# Tuning a minibinder against an RloB family protein

The target, an RloB family abortive phage resistance protein from the Bacteroidota/Chlorobiota group (possibly just one domain): MARRRKESKGKKINPTLFVFCEGETEEAYINLLKSLYRIPSIHIHPKIRGNNITKAYIENYKKDKPTHEKDLNFLVYDLDVPTMIDRLSKIDNCELLVSNPCIELWFLLHYKNQNANTNNAHCYRELENRNKSYKKGAIDQKLKLKLVSKKEDAVKRAKALTEFENPSSTLYKLIQILDNLKK

The starting binder, 71 residues long: QIRMLKRRLRLLKAYLKQLKQELADVAAELRSGGSGNRRSLRRKMAKIRREIKKVKREIKEVKREIRRLEQ

Here is the predicted structure of the unmutated complex.
């Protein structure tokens, strides 16, 4: 009896958005969105897993947590390595919030369009040219203000790009979901 | 089911495009580079070509499954 009751299977009132992240930069961005939207009817739960993400990991991570029928799973990952594309393609219980080549492309779309093929180094240089304090793993205050003020512009720019190709980001889909939930 | 297969198809097509670009980049480097790294570049090209074949096969399989399910 006691061991079975350690696993909470009870109903919870609010759904959770489980957001599995490749690393610290992705988690920091999700935490920024969490603080920006502050939607009382949902829980946004970021979790760093890194490159070894699988469907089985996600199911196991959630097995001892309370559930809601409207819970959603998201993967926030870069598409800069071929093995990640293959791995993500096999996870069928999550929405993909992915950026090709990297999340810095998504940040750059808050400043400008990017239509030409690019790479991690170019995205970093473009961000550093516009914000000298930018570093992986963190969202400094200058970048934070940009991500908030130009959010709608970034969504428009990302929607004009071809899904999953270089360059692209589907992170705009999370913005759309949060906007709808805030109403 | 069909939605996830169509998503996988889009991912595989994006991956194939990226592999073709990488192959073109390595080929250009071979034409312009010095002799010091030619064996390594040729080995890299062979790996990319094998992966392209694999991805093309996977794309065909996914397309076949989508057609089967849409009947």
């Amino acid at each position: 009896m006691a061991r079975r009751r350690k696993e909470s299977k009870g109903k919870k009132i609010n759904p959770t958005l489980f957001v599995f992240c490749e690393g610290e930069t992705e988690e920091a961005y999700i935490n920024l969105l969490k603080s920006l939207y502050r939607i009382p009817s949902i829980h946004i739960h970021p979790k760093i897993r890194g490159n070894n993400i699988t469907k089985a990991y996600i199911e196991n991570y959630k097995k001892d947590k309370p559930t809601h029928e409207k819970d959603l799973n998201f993967l926030v990952y870069d598409l800069d390595v071929p093995t990640m594309i293959d791995r993500l393609s096999k996870i069928d219980n999550c929405e993909l919030l992915v950026s090709n080549p990297c999340i810095e492309l998504w940040f750059l779309l808050h400043y400008k369009n990017q239509n030409a093929n690019t790479n991690n180094a170019h995205c970093y240089r473009e961000l550093e040219n516009r914000n000298k304090s930018y570093k992986k793993g963190a969202i400094d205050q200058k970048l934070k203000l940009k991500l908030v003020s130009k959010k709608e512009d970034a969504v428009k720019r990302a929607k004009a790009l071809t899904e999953f190709e270089n360059p692209s980001s589907t992170l705009y889909k999370l913005i759309q979901i949060l906007d709808n939930l805030k109403k | 089911q069909i939605r996830m297969l169509k998503r996988r198809l889009r991912l595989l097509k994006a991956y194939l495009k990226q592999l073709k670009q990488e192959l073109a980049d390595v080929a250009a480097e071979l034409r312009s580079g010095g002799s010091g790294n030619r064996r390594s570049l040729r080995r890299k090209m062979a790996k990319i070509r094998r992966e392209i074949k694999k991805v093309k096969r996977e794309i065909k399989e996914v397309k076949r499954e989508i057609r089967r399910l849409e009947q």

The site spans a target helix (P82 to K90), a strand (E95, L96) and nearby loops, including L79, D92 and E163 to E165. The binder lays its first helix across this surface, with its own L11 against the target's I85, S89, L96 and F164. All structures and effects here are computed predictions, not measurements.

## R39->S

What does serine do at position 39, in the binder's second helix? Predicted affinity is essentially unchanged. Neither side chain holds a steady contact with the target, and the starting design remains the current lead.

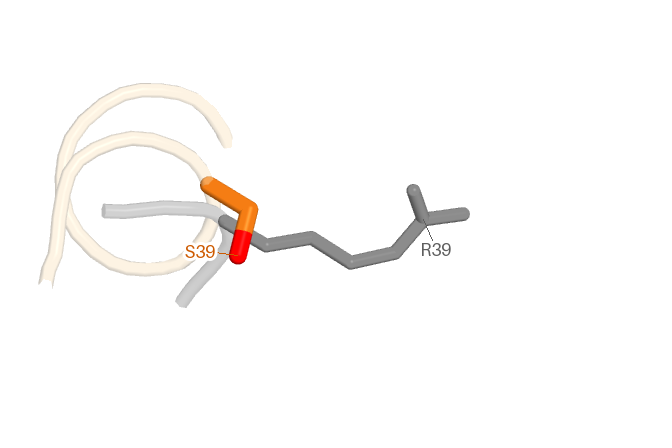
R39->S, with no target residue close enough to draw; close-ups show old side chains in gray, new ones in orange and target residues in blue. Here and below, any dashes link polar atoms that lie close in one sampled model; only those that persist from model to model count as bonds in the text.

## R10->E + Q18->I

How do these two first-helix replacements fare? Predicted affinity decreases sharply. Binder R10 had a salt bridge to the target's E163 and leaned on F164, while Q18 only grazed L79, D80, I85 and N100. Glutamate might repel E163, but the mutant cannot be placed reliably on the target, and neither replacement is isolated.

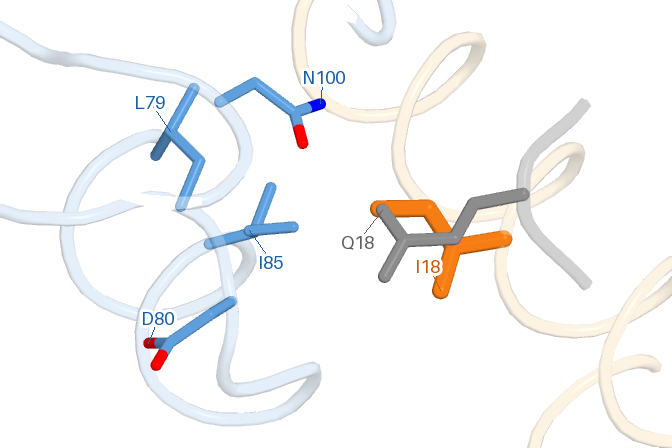
Q18->I beside the target's L79, D80, I85 and N100.

## L11->F + E58->R

What about one replacement in each helix? The mutant is a poorer predicted binder. F11 keeps leucine's contacts and adds the target's L79, so lost packing is no explanation. R58 trades one like-charge neighbor, target D86, for another, K90. Either replacement could be responsible.

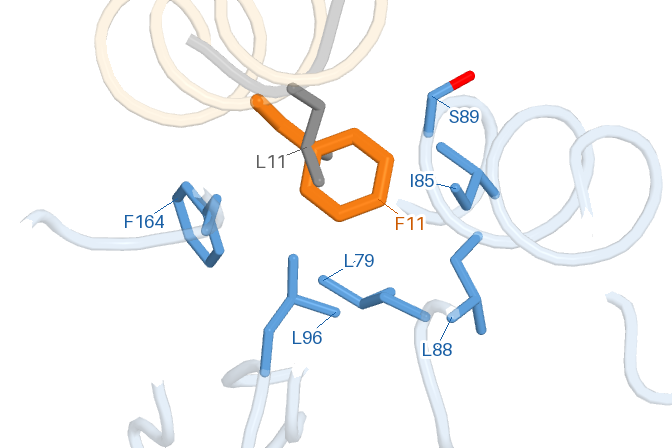
L11->F among the target's L79, I85, L88, S89, L96 and F164.

## M4->F + Y15->L

Does the first helix accept gaining one aromatic ring and losing another? Predicted affinity increases, and this mutant becomes the current lead. F4 rests on the target's D92 as methionine did, L15 retains tyrosine's contacts with P82 and I85, and binder R8 now reaches target K90. Leucine may fit that nonpolar patch more neatly, though the credit belongs to the pair.

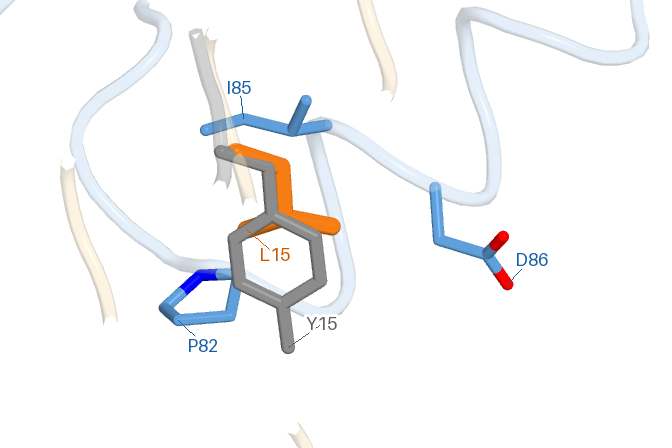
Y15->L beside the target's P82, I85 and D86.

## N37->P

What happens with proline in the binder's connecting loop? It is predicted to be tolerated, with no real gain. Position 37 has no lasting target contact before or after, and the current lead stays.

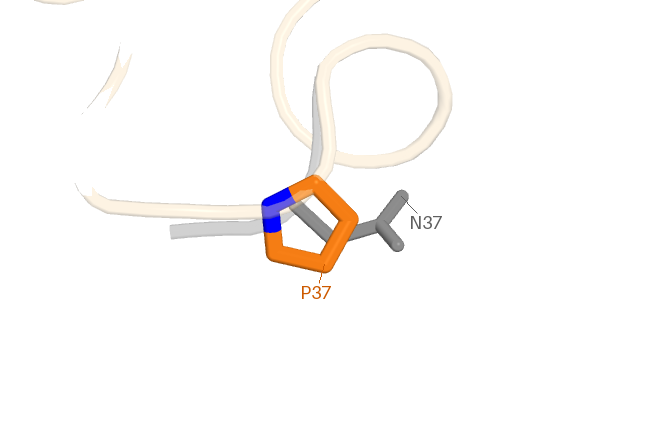
N37->P, with no target residue near enough to show.

## F4->R + R10->W

How does the first helix respond to arginine at 4 and tryptophan at 10? The pair is predicted to be severely damaging. R4 still touches the target's D92 and adds a hydrogen bond to its backbone. W10 stays against F164 but cannot form the salt bridge to E163, a plausible cost, although losing the F4 ring may also matter.

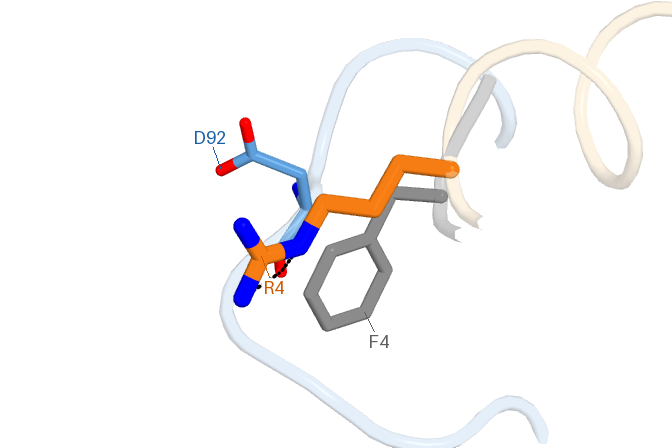
F4->R next to the target's D92.

## L11->I + K17->L

And isoleucine and leucine along the same helix? Predicted affinity holds about level, leaving the current lead in place. I11 keeps the target's S89 and F164 but loses L96. L17 gives up lysine's salt bridge and only brushes E165, which suggests that this bridge is dispensable.

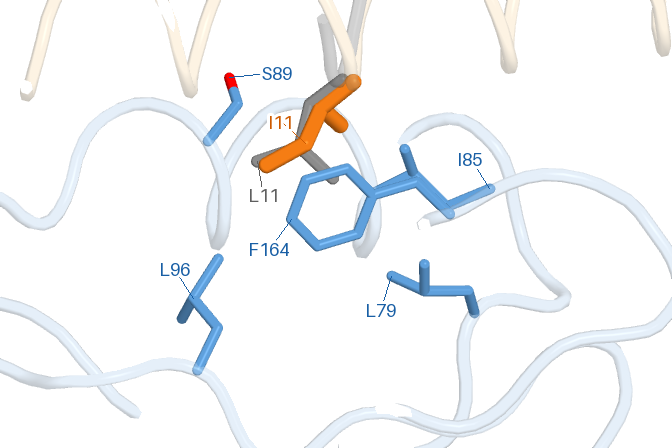
L11->I among the target's L79, I85, S89, L96 and F164.

## L11->Y + Q18->H

What do two polar rings do on the first helix? They make a poorer predicted binder. Y11 loses the target's L96, reaches L79 and hydrogen bonds to the D86 backbone, while H18 drops glutamine's hydrogen bond to N100. Binder R8 gains bonds to D86 and S89, but L15 slips off I85. The larger ring at 11 may be shifting the helix.

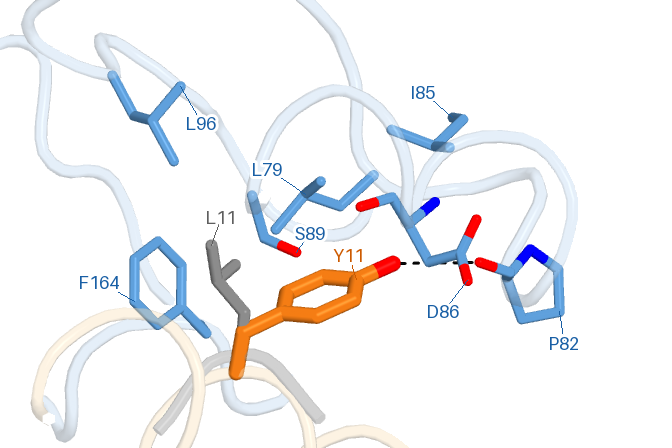
Y11 from L11->Y, with target residues including L79, D86, S89 and F164.

## Q18->L

What does leucine alone do at 18? Predicted affinity hardly moves, so the current lead stands. The hydrogen bond to the target's N100 gives way to packing against D80 and P82. Binder L11 picks up L79 and L15 picks up D86, while A14 loses E165. These exchanges seem to cancel.

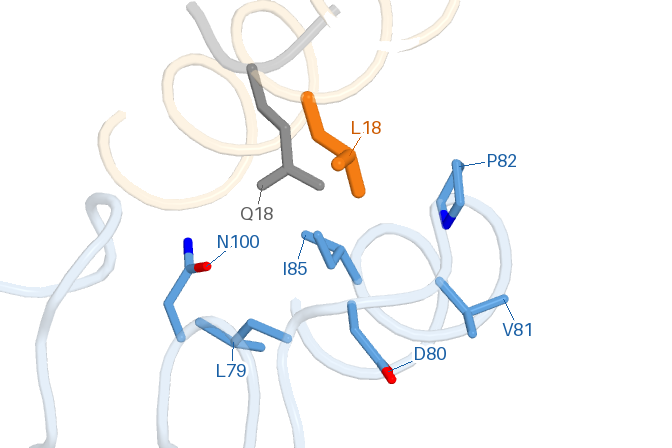
Q18->L near target residues including L79, D80, P82 and N100.

## R8->S + K54->H

How does the binder fare with a basic residue replaced in each helix? Predicted affinity decreases steeply, and no reliable bound arrangement emerges. Binder R8 had lain against the target's S89 and K90, despite sharing the latter's charge, whereas K54 had no steady contact. Losing arginine's long side chain is the likelier cause, though it is not tested alone.

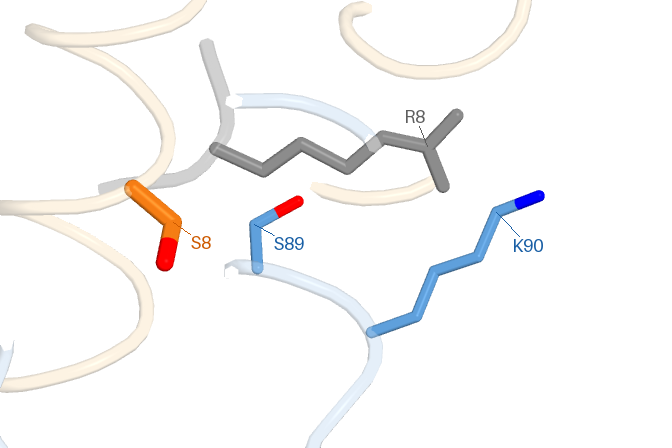
R8->S beside the target's S89 and K90.

## R7->I + A14->M

What about two hydrophobic replacements in the first helix? The mutant is a much poorer predicted binder. R7 had hydrogen bonded to the target backbone at I91 and C94 and packed against L96 and F164; isoleucine, with no side-chain donors, keeps only F164. M14 reaches L79 and I85 but leaves E165, and binder L15 loses I85. Missing hydrogen bonds, crowding at 14, or both could be responsible.

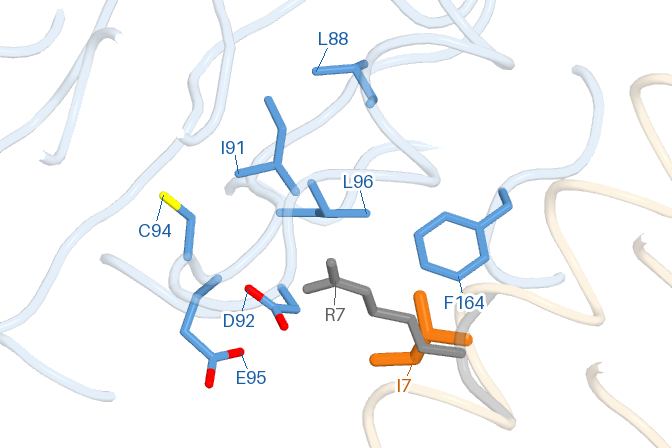
R7->I with target residues including I91, C94, L96 and F164.

## A14->V

What does valine alone do at 14? It is predicted to be advantageous and joins the current lead. V14 touches the target's F164 and E165, just as alanine did. Binder L11 gains L79, L15 gains D86, and Q18 hydrogen bonds to the L79 backbone. A little extra bulk appears to seat the helix better.

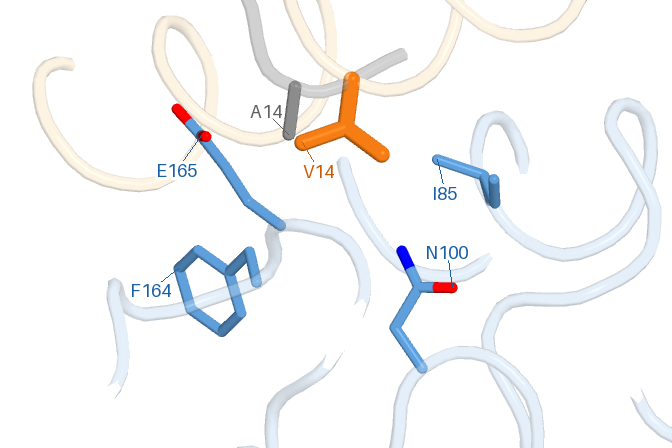
A14->V beside the target's I85, N100, F164 and E165.

## L41->V

Does the same side chain matter in the second helix? Predicted affinity stays about the same. Neither residue at 41 steadily engages the target, and the replacement is not kept.

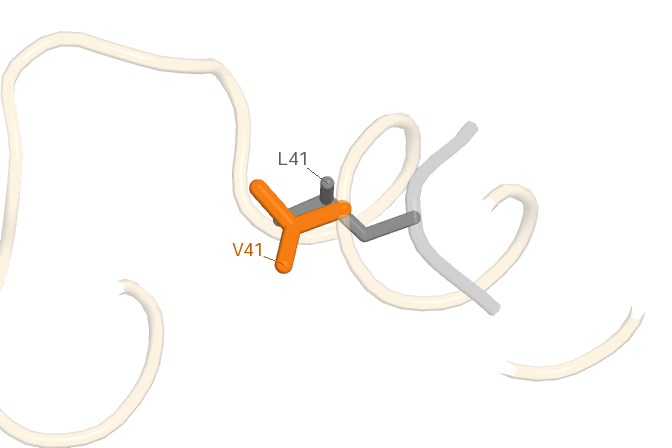
L41->V, with no target residue within drawing range.

## R10->K + L11->F

How do these neighboring replacements work together? Predicted affinity decreases. K10 preserves both the salt bridge to the target's E163 and the contact with F164. F11 adds L88 and L96, while binder Q18 loses I85. Every mutant with a ring at 11 has fared worse, hinting at limited room, but each carries a second replacement.

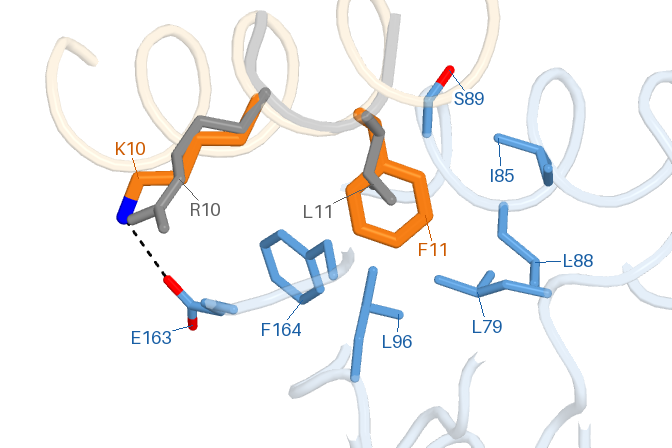
R10->K + L11->F with target residues including L88, L96, E163 and F164.

## Q18->K + E58->D

What comes of lysine in the first helix and aspartate in the second? This is a better predicted binder, and it becomes the current lead. K18 keeps the hydrogen bond to the target's L79 backbone and the contact with I85, and adds a hydrogen bond to N100, although binder L11 loses I85. D58 still sits near the like-charged D86. Lysine's reach could explain the gain, but so might the shorter acid.

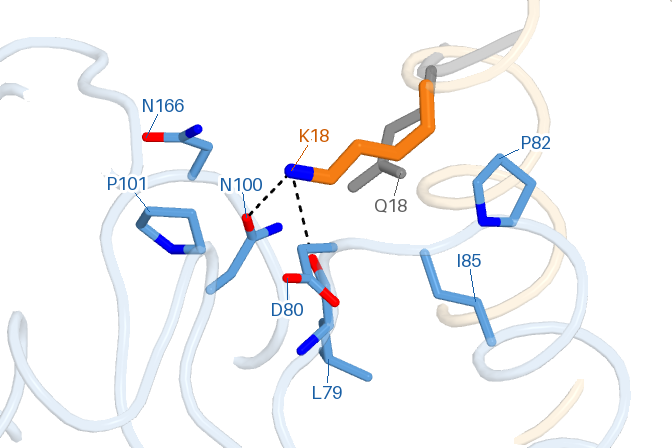
Q18->K among target residues including L79, I85 and N100.

## R43->A + K53->A

What do two alanines do in the second helix? They are predicted to be tolerated, without benefit, and are not carried forward. Neither position makes a steady target contact in either form.

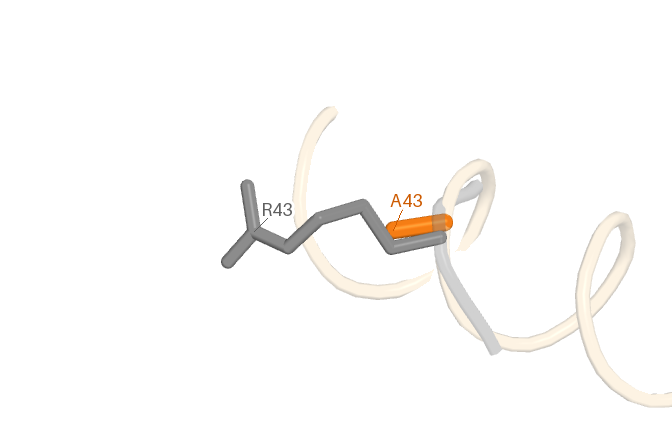
R43->A, with no target residue close enough to appear.

## What this target wants

The best design carries M4->F + A14->V + Y15->L + Q18->K + E58->D. It is a far better predicted binder than the start, with a confidently modelled interface.

Its sequence: QIRFLKRRLRLLKVLLKKLKQELADVAAELRSGGSGNRRSLRRKMAKIRREIKKVKRDIKEVKREIRRLEQ

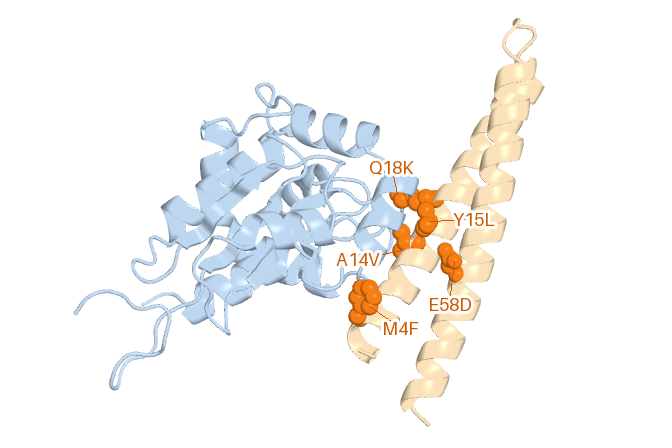
The final complex, with the target in pale blue, the binder in pale orange and side chains that differ from the start as orange spheres.

The predictions favor an interface carried by the binder's first helix. Its core is aliphatic: leucine or isoleucine at 11 and valine at 14 against the target's F164, and leucine at 15 against P82 and I85. Phenylalanine at 4 covers target K90 and D92.

Around that core, they favor long basic side chains: binder R7 for the I91 and C94 backbone, R8 for S89, R10 for E163, and K18 for the L79 backbone and N100. Binder R3 and K17 pair with target E95 and E165, though R3 is untested and K17 looks replaceable. Positions 37, 39, 41, 43 and 53 seem to matter little.

The predictions argue against aromatic rings at 11 and against removing the positive charge at 7, 8 or 10. Apart from valine at 14, these preferences rest on paired replacements, so the role of each position remains an inference.